# Reshaping an antibody interface against monomethylamine corrinoid protein 2

Target, monomethylamine corrinoid protein 2 (mtmC2) from Methanosarcina mazei: MTNTEIFNKLTNAIVTQDIAGCAKLTQEALDAGISPLDIITKGLSPGMKIIGDKFEAAEIFLPQIMMSGKAMSSAMEILTPELEKTKVEGEEGTGLAITFVAEGDIHDIGHRLVTTMLGANGFDILDLGVDVLNETVIEEAAKRKGQKIILVGSALMTTSMLGQKDLMDRLREENLRDSVKCMFGGAPVSDKWIDEIGADATAENAAEAAKVALNVMK

Starting antibody Fv: VH: QVQLVESGGGVVQPGRSLRLSCAASGFTFSNYGMHWVRQAPGKGLEWVAVISFSGRNKYSVDSVKGRFTISRDNSKNTLFLQMNSLRAEDTAVYYCARHYDYSGYFDYWGQGTTVTVSS VL: QSVLTQPPSVSAAPGQKVTISCSGSSSNIGKNYVSWYQQLPGTAPKLLIYDNNKRPSGIPDRFSGSKSGTSTTLGITGLQTGDEADYYCGAWDSSLSAWVFGGGTKLTVL

The predicted pose of the binder on its target:
């Protein structure tokens, strides 16, 4: 079985809520020598994107998102220990990543993945969770003024994305903009949007997000 | 500790409405998805509906679609079930239940409130 | 006519072992993880087993779960009179787009 065939099967297991099959395929991919990062970025994450698109289009509903999330979570239980073997010891100067999602019902899946990847790449983590108000993000940043901080927010829908502009405007109003780096991701987020709101970076997926965050924090 | 207390049950005639409530305490209510599960007299458990953390997303079993609406008020730590066009087959004890993580299982349950639909 | 099939009753003496079976299909137990619930007489259900074989905090290790194919089994060792209850298996069913339960098994401790 080729790596492409394994990735397609992983994607399909997420899309069809095949929780046991997803866990089994993840282990088989590891046993075949495929890196945990490739399993996530080429197999699992594309499935979650398809599910998110279907949910936004009203083709599937809350239970299907929840069960696809369980399939992803089950794969991550297998992969997280493997990712932690590559953690760079002594990267305490990397900084604090404050991770959050404005929309709680769907984005938690992507949020958990981004948070895991940042931690695996040496960031200290303050995970604010889901359904996070901009005011909460501002309060946590203000408490830690003077620390090396990156704010990492996710959006899946355009309405969630508009909250990113509000957050940037409020950081400026509170004189915190220069105290933090700001990175936003998600399907509707583009380089043009990042420039428009005056944020620092974006990435196309969770694995790329960790690399971009490291670069931004240099 | 975690507590879920249902109320609002009673005896009603077919075609009437009831609104059930579930008061939550001992945990951060807005961080959990919530469910209603029912149990007809002498019968097993039947899942009824689920609502997301924010209350924006909802889903219910086919037999109650269009008649029952799950909702929540996170400022009051309260879950609701609006039951319209009640039928005899809706007669049951109604439990609220907490959703754990992404799973399809229910880690805490209330003691239930009884709904009887009879003429 | 529950989607998941359980025996209606089982019995055993204190100190003995009992197993309770639960049969489903590829759209529920076959694809998905299983949970078990204990319902003591006159009380609400309580989570006993999740993710096929895991126990929540406070559930003693004499309760165990296993899954094979489209079937799952709850095992109870060292039976106590306080274990007398109804036991339900549960899972998500992808074909029905619903959480489904077994019909329940009444355990009698004689």
């Amino acid at each position: 079985m080729t790596n492409t065939e394994i990735f397609n099967k992983l994607t399909n297991a997420i899309v069809t809520q095949d929780i046991a099959g997803c866990a089994k395929l993840t282990q088989e991919a590891l046993d075949a020598g495929i890196s945990p990062l490739d399993i996530i970025t080429k197999g699992l994450s594309p499935g979650m994107k398809i599910i998110g698109d279907k949910f936004e289009a009203a083709e599937i509903f809350l239970p299907q998102i929840m069960m696809s999330g369980k399939a992803m979570s089950s794969a991550m239980e297998i992969l997280t220990p493997e990712l932690e073997k590559t953690k760079v010891e002594g990267e305490e100067g990397t900084g604090l990543a404050i991770t959050f999602v404005a929309e709680g019902d769907i984005h938690d899946i992507g949020h958990r993945l981004v948070t895991t990847m940042l931690g695996a790449n040496g960031f200290d983590i303050l995970d604010l969770g889901v359904d996070v108000l901009n005011e909460t993000v501002i309060e946590e940043a203000a408490k830690r003024k003077g620390q090396k901080i990156i704010l990492v927010g996710s959006a899946l829908m355009t309405t969630s994305m508009l909250g990113q502009k509000d957050l940037m405007d409020r950081l400026r109003e509170e004189n915190l903009r220069d105290s933090v780096k700001c990175m936003f991701g998600g399907a509707p987020v583009s380089d043009k949007w990042i420039d428009e709101i005056g944020a620092d970076a974006t990435a196309e997926n969770a694995a790329e997000a960790a690399k971009v965050a490291l670069n931004v924090m240099k | 500790q975690v507590q879920l207390v249902e109320s609002g049950g009673g005896v009603v005639q077919p075609g009437r409405s009831l609104r059930l409530s579930c008061a939550a305490s001992g945990f951060t209510f807005s961080n959990y998805g919530m469910h209603w599960v029912r149990q007809a007299p002498g019968k097993g458990l039947e899942w009824v509906a689920v609502i997301s953390f924010s209350g924006r997303n909802k889903y219910s079993v086919d037999s109650v679609k269009g008649r029952f609406t799950i909702s929540r008020d996170n400022s009051k730590n309260t879950l609701f079930l609006q039951m319209n066009s009640l039928r005899a087959e809706d007669t049951a004890v109604y439990y609220c239940a907490r959703h754990y993580d992404y799973s399809g299982y229910f880690d805490y349950w209330g003691q239930g409130t009884t709904v009887t639909v009879s003429s | 006519q529950s989607v998941l099939t359980q025996p209606p009753s089982v019995s055993a003496a204190p100190g003995q072992k009992v197993t309770i079976s639960c049969s489903g299909s590829s759209s529920n137990i076959g694809k998905n993880y299983v949970s078990w619930y204990q319902q003591l007489p006159g009380t609400a259900p309580k989570l006993l087993i999740y993710d096929n074989n895991k126990r929540p905090s406070g559930i003693p290790d004499r309760f165990s779960g296993s899954k094979s194919g489209t079937s799952t089994t709850l095992g109870i060792t060292g039976l106590q009179t306080g274990d007398e209850a109804d036991y339900y298996c549960g899972a998500w069913d992808s074909s029905l787009s619903a959480w489904v339960f077994g019909g329940g098994t009444k355990l009698t401790v004689l």

The site combines a hydrophobic patch (target F55, F61, L62, P63, M66 and M67) with acidic loops carrying E103, D105 and D131. The heavy chain spans both, while the light chain shares the patch and pairs charges with target K70 and E77. Numbering is sequential along each chain, not by an antibody scheme.

Nothing here is assayed: all structures and effects on binding are computed. Each variant is built on the best design so far, the current lead, which is initially the starting Fv.

## 1. Heavy-chain N57->F/H99->Y/Y100->S

In the current lead, N57->F/H99->Y/Y100->S seems very unfavorable to predicted binding. Beforehand, heavy-chain N57 rests on target F55 and L62 and hydrogen-bonds to D105. Heavy-chain H99 meets target M66, while heavy-chain Y100 has no stable contact. The variant cannot be placed reliably, so contacts do not explain the loss.

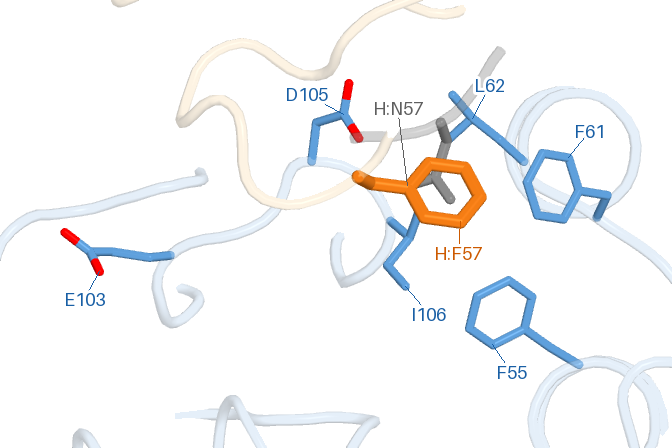
Heavy-chain N57->F near target F55, L62 and D105, with the old side chain gray, the new one orange and target residues blue. Only one of the repeated predictions is pictured each time, with dashes for its possible hydrogen bonds; a bond that most other predictions lack is treated as absent in the text.

## 2. Heavy-chain N57->Y/H99->F

The likely effect of N57->Y/H99->F is much weaker predicted binding. Both swaps add bulk, and phenylalanine lacks histidine's polar nitrogens. Crowding near target L62 and M66 is conceivable, but the new pose is too uncertain to tell.

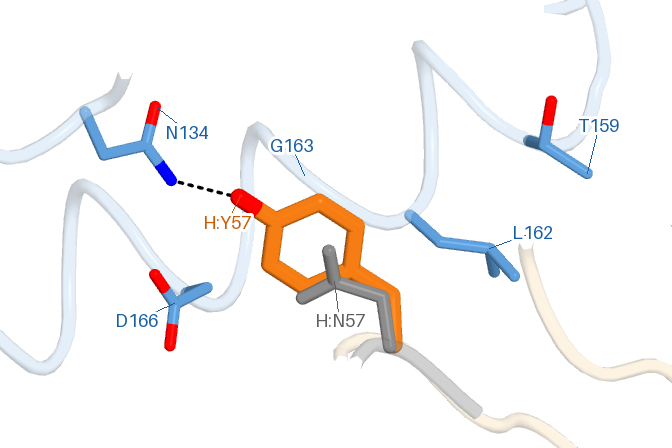
Heavy-chain N57->Y with target N134, T159 and L162, the old binder overlaid on the new pose.

## 3. Heavy-chain S52->N/N57->F/Y59->I

The S52->N/N57->F/Y59->I variant is predicted to bind far less tightly than the current lead. It replaces the serine and asparagine that hydrogen-bond to target D105, along with the ring covering target F61 and P63. No dependable pose emerges, and either kind of disruption could be responsible.

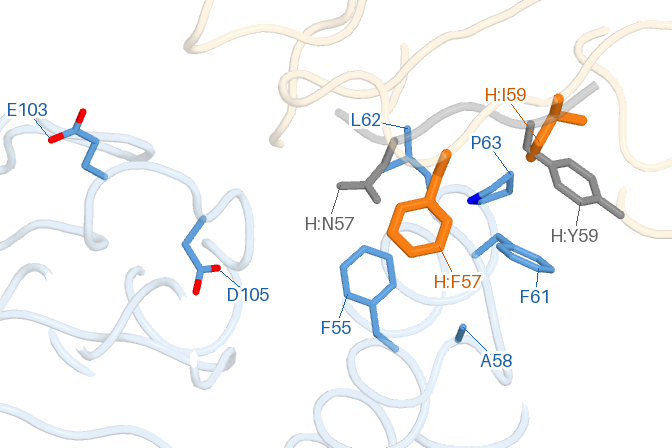
Heavy-chain N57->F/Y59->I with target F55, F61, L62 and P63.

## 4. Heavy-chain Y102->L / light-chain W92->F

Placed in the current lead, Y102->L/W92->F appears unfavorable to modelled binding. Heavy-chain Y102 lies against target G69, K70, D108, I109 and R112, hydrogen-bonding to D108 and the I109 backbone. Light-chain W92 covers target P63 and M67. The new contacts are uncertain, but both replacements are smaller and cannot hydrogen-bond through their side chains, which may loosen the fit.

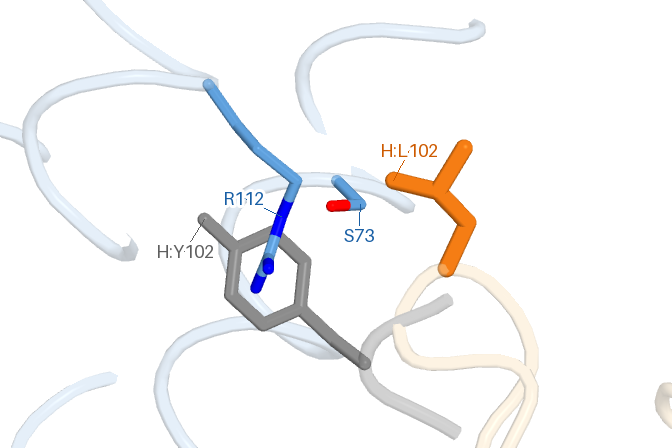
Heavy-chain Y102->L with target S73 and R112, the old binder superimposed on the new pose.

## 5. Heavy-chain N57->Y/Y100->P/D101->E

The expected effect of N57->Y/Y100->P/D101->E is that binding gets much weaker. Heavy-chain D101 forms a salt bridge with target R112. Glutamate keeps the charge but lengthens the reach, and a neighboring proline could distort CDR-H3. Without a trustworthy pose, these remain guesses.

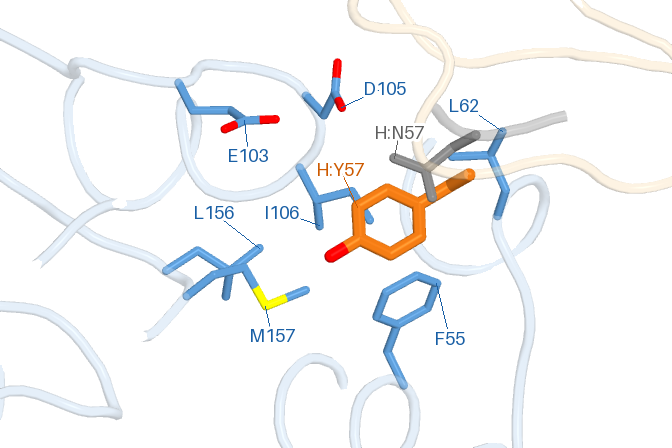
Heavy-chain N57->Y with target F55, L62, D105 and I106.

## 6. Heavy-chain G33->Y/R56->S/N57->Y

By prediction, the G33->Y/R56->S/N57->Y variant may well bind more tightly, and it becomes the current lead. Where glycine made no lasting contact, heavy-chain Y33 reaches target M66 and hydrogen-bonds to the D105 backbone. Heavy-chain Y57 still meets target F55 and L62, but trades the D105 hydrogen bond for packing. Heavy-chain S56 only grazes target D105, giving up arginine's salt bridges to E103 and D131. The added aromatic surface plausibly outweighs those losses, though no swap is isolated.

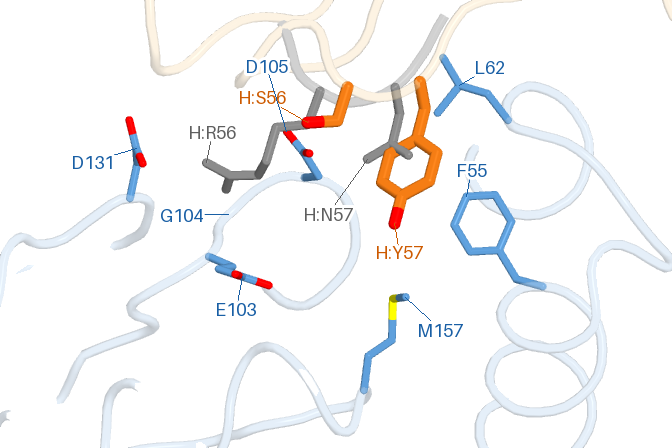
Heavy-chain R56->S/N57->Y with target F55, L62, E103, D105 and D131.

## 7. Heavy-chain Y102->W/S103->W / light-chain W92->Y

It seems that Y102->W/S103->W/W92->Y is strongly unfavorable to computed binding. In the current lead, heavy-chain Y102 fits among target G69, K70, S73, D108 and I109, and heavy-chain S103 just brushes target K70. Adjacent tryptophans may overfill this space. The pose is unresolved, leaving the light-chain swap's role unknown.

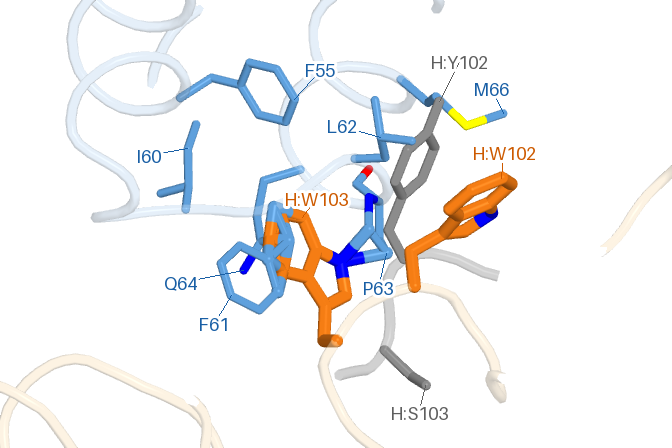
Heavy-chain Y102->W/S103->W with target F61, L62, P63 and M66, the old binder overlaid on the new pose.

## 8. Heavy-chain Y33->G/S54->K/H99->F

The predicted effect of Y33->G/S54->K/H99->F is a large drop in binding strength. Glycine removes the tyrosine spanning target M66 and D105, and lysine replaces a serine hydrogen-bonded to D105. Lysine's charge complements an acidic loop, but its length may not suit such a close contact. No reliable pose is available to check this.

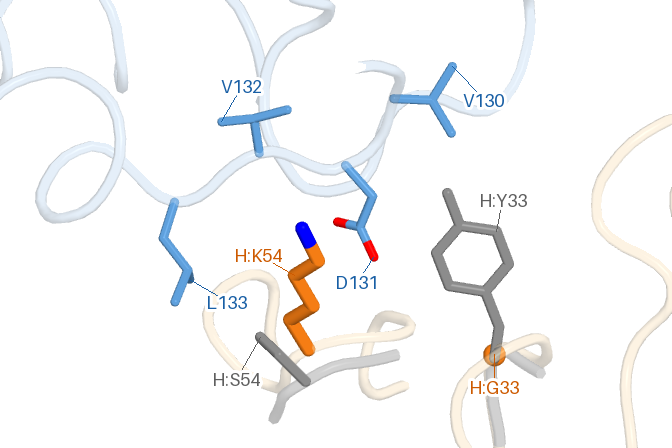
Heavy-chain Y33->G/S54->K with target V130, D131 and V132, the old binder superimposed on the new pose.

## 9. Heavy-chain Y33->G/S52->A

The Y33->G/S52->A variant is expected to bind much less tightly than the current lead. Each swap deletes a hydroxyl from a residue hydrogen-bonded to target D105, and the ring against target M66 goes too. The new arrangement is uncertain, but removing these groups without compensation is a plausible cause.

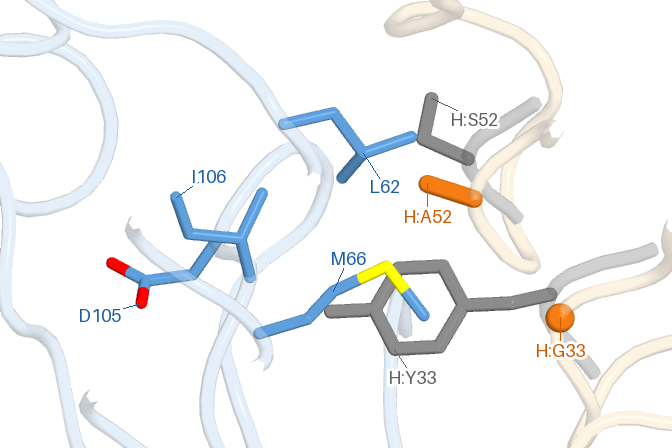
Heavy-chain Y33->G/S52->A with target L62, M66, D105 and I106.

## 10. Heavy-chain Y33->G/S56->R/Y57->F/H99->Y

Y33->G/S56->R/Y57->F/H99->Y seems favorable to predicted binding, and this variant becomes the current lead. Heavy-chain R56 regains its salt bridge to target D131, heavy-chain F57 keeps the packing on target F55, L62 and D105, and heavy-chain Y99 takes over against target M66. The salt bridge and larger ring may offset several losses: the contacts of heavy-chain Y33, heavy-chain V50 with target M66, and light-chain S97 and W99 with target Q64 and M67, respectively.

Only heavy-chain N57->F/H99->Y now separates this design from the start. Variant 1 differs from it solely by heavy-chain Y100->S, so that tyrosine matters, perhaps by supporting CDR-H3.

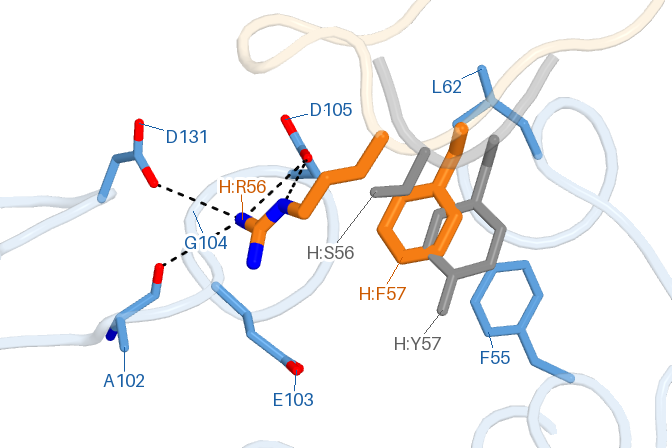
Heavy-chain S56->R/Y57->F with target F55, L62, D105 and D131.

## 11. Heavy-chain S54->T/F57->Y/Y99->H

The likely result of S54->T/F57->Y/Y99->H is much weaker modelled binding. Heavy-chain T54 keeps serine's hydrogen bonding and adds packing against target D105 and D131. Heavy-chain Y57 extends to target I106, and heavy-chain H99 still meets target M66. These contacts do not explain the decline.

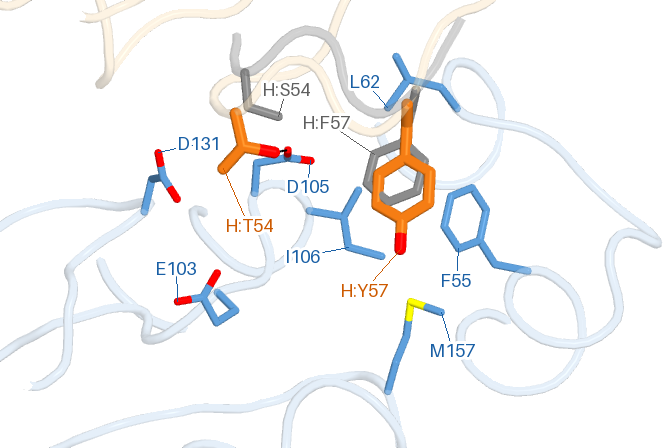
Heavy-chain S54->T/F57->Y with target F55, L62, D105, I106 and D131.

## 12. Heavy-chain G33->A/F57->Y/Y99->H

As modelled, the G33->A/F57->Y/Y99->H variant may well bind far less tightly than the current lead. Heavy-chain A33 scarcely reaches target M66, and heavy-chain Y57 again adds target I106. Heavy-chain Y102 gains packing on target R112 but loses its hydrogen bond to the D108 backbone. The pair of swaps shared with variant 11 is a suspect.

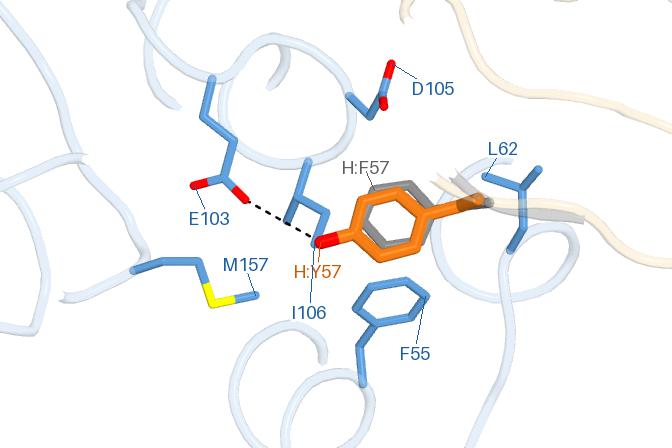
Heavy-chain F57->Y with target F55, L62, D105 and I106.

## 13. Heavy-chain N31->Y/R56->S/Y99->H

In the current lead, N31->Y/R56->S/Y99->H appears highly unfavorable to predicted binding. It adds bulk at a position without stable contact, removes the arginine paired with target D131, and shrinks the ring on target M66. The pose is unreliable, but the return to histidine again accompanies a large loss.

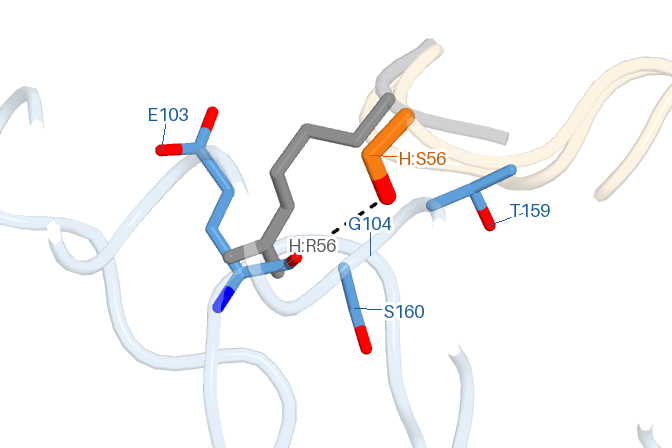
Heavy-chain R56->S with target E103, G104 and T159, the old binder overlaid on the new pose.

## 14. Heavy-chain F57->L/Y99->H

The computed effect of F57->L/Y99->H is that binding gets much weaker. Leucine offers target F55 and L62 no flat aromatic face, and histidine offers target M66 less hydrophobic surface than tyrosine. Poorer packing is a reasonable inference, although the variant has no well-defined pose.

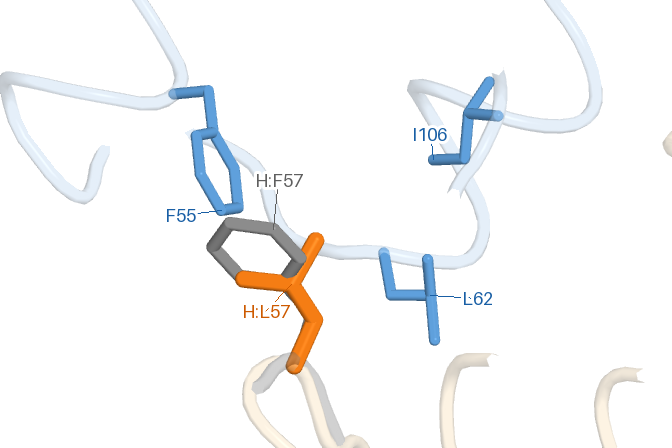
Heavy-chain F57->L with target F55, L62 and I106, the old binder superimposed on the new pose.

## 15. Heavy-chain F57->Y/G104->A / light-chain G90->Q/W92->Y

The F57->Y/G104->A/G90->Q/W92->Y variant is predicted to bind slightly more tightly, and becomes the current lead. Heavy-chain Y57 stays on target F55 and L62 while exchanging D105 for I106. Heavy-chain A104 presses against target M67, which glycine only skimmed. Light-chain Y92 still covers target P63 and M67 and adds a hydrogen bond to Q64, whereas light-chain Q90 makes no consistent target contact. Heavy-chain V50 regains target M66, and light-chain S97 regains target Q64. A closer fit along this helix may explain the small gain, but no single swap can claim it.

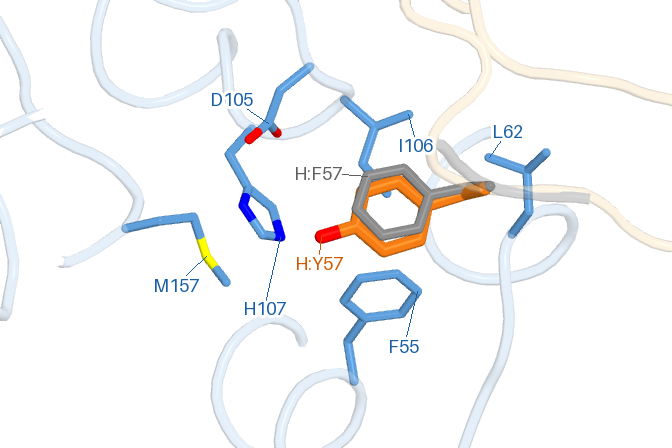
Heavy-chain F57->Y with target F55, L62, I106 and H107.

## What this target wants from a binder

The best design overall is variant 15: VH: QVQLVESGGGVVQPGRSLRLSCAASGFTFSNYGMHWVRQAPGKGLEWVAVISFSGRYKYSVDSVKGRFTISRDNSKNTLFLQMNSLRAEDTAVYYCARYYDYSAYFDYWGQGTTVTVSS VL: QSVLTQPPSVSAAPGQKVTISCSGSSSNIGKNYVSWYQQLPGTAPKLLIYDNNKRPSGIPDRFSGSKSGTSTTLGITGLQTGDEADYYCQAYDSSLSAWVFGGGTKLTVL

It carries heavy-chain N57->Y/H99->Y/G104->A and light-chain G90->Q/W92->Y. Its predicted binding is far better than that of the start, with moderate confidence in the modelled interface.

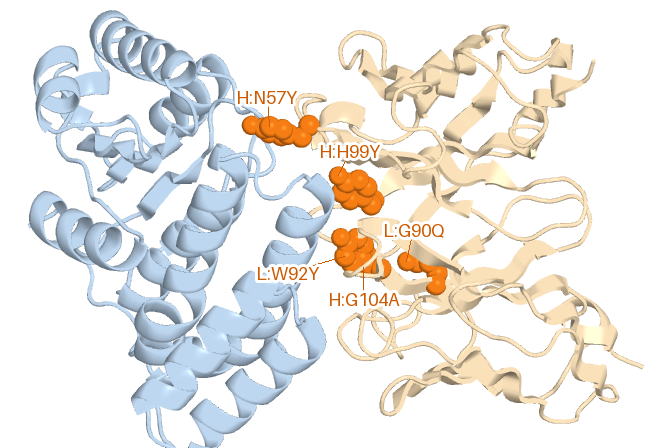
The whole final complex, with the target pale blue, the binder pale orange and side chains that differ from the start as orange spheres.

The predictions favor aromatic cover of the hydrophobic patch: phenylalanine or tyrosine at heavy-chain 57 against target F55 and L62, and tyrosine at heavy-chain 99 against target M66. Every return to histidine at 99 fares much worse, though always alongside other swaps, and a ring at 57 does not guarantee a gain. The best design completes this cover with heavy-chain V50, Y59 and A104 and light-chain Y92 and W99.

By the target's acidic loops, every lead keeps small serines at heavy-chain 52 and 54, although their hydrogen bonds to target D105 are absent from the final model. Heavy-chain R56 suits this region, finally hydrogen-bonding to the target G104 backbone, but one lead manages without it. Heavy-chain D101 and light-chain D51 and K54 supply complementary charges for target R112, K70 and E77, respectively.

The predictions also favor keeping heavy-chain Y102 for its packing and hydrogen bonding, and heavy-chain Y100 despite its lack of steady target contact. They disfavor serine at heavy-chain 100 and, on the weaker evidence of combined swaps, tryptophans at 102 and 103, leucine at 57 or 102, and replacement of the serines at 52 and 54.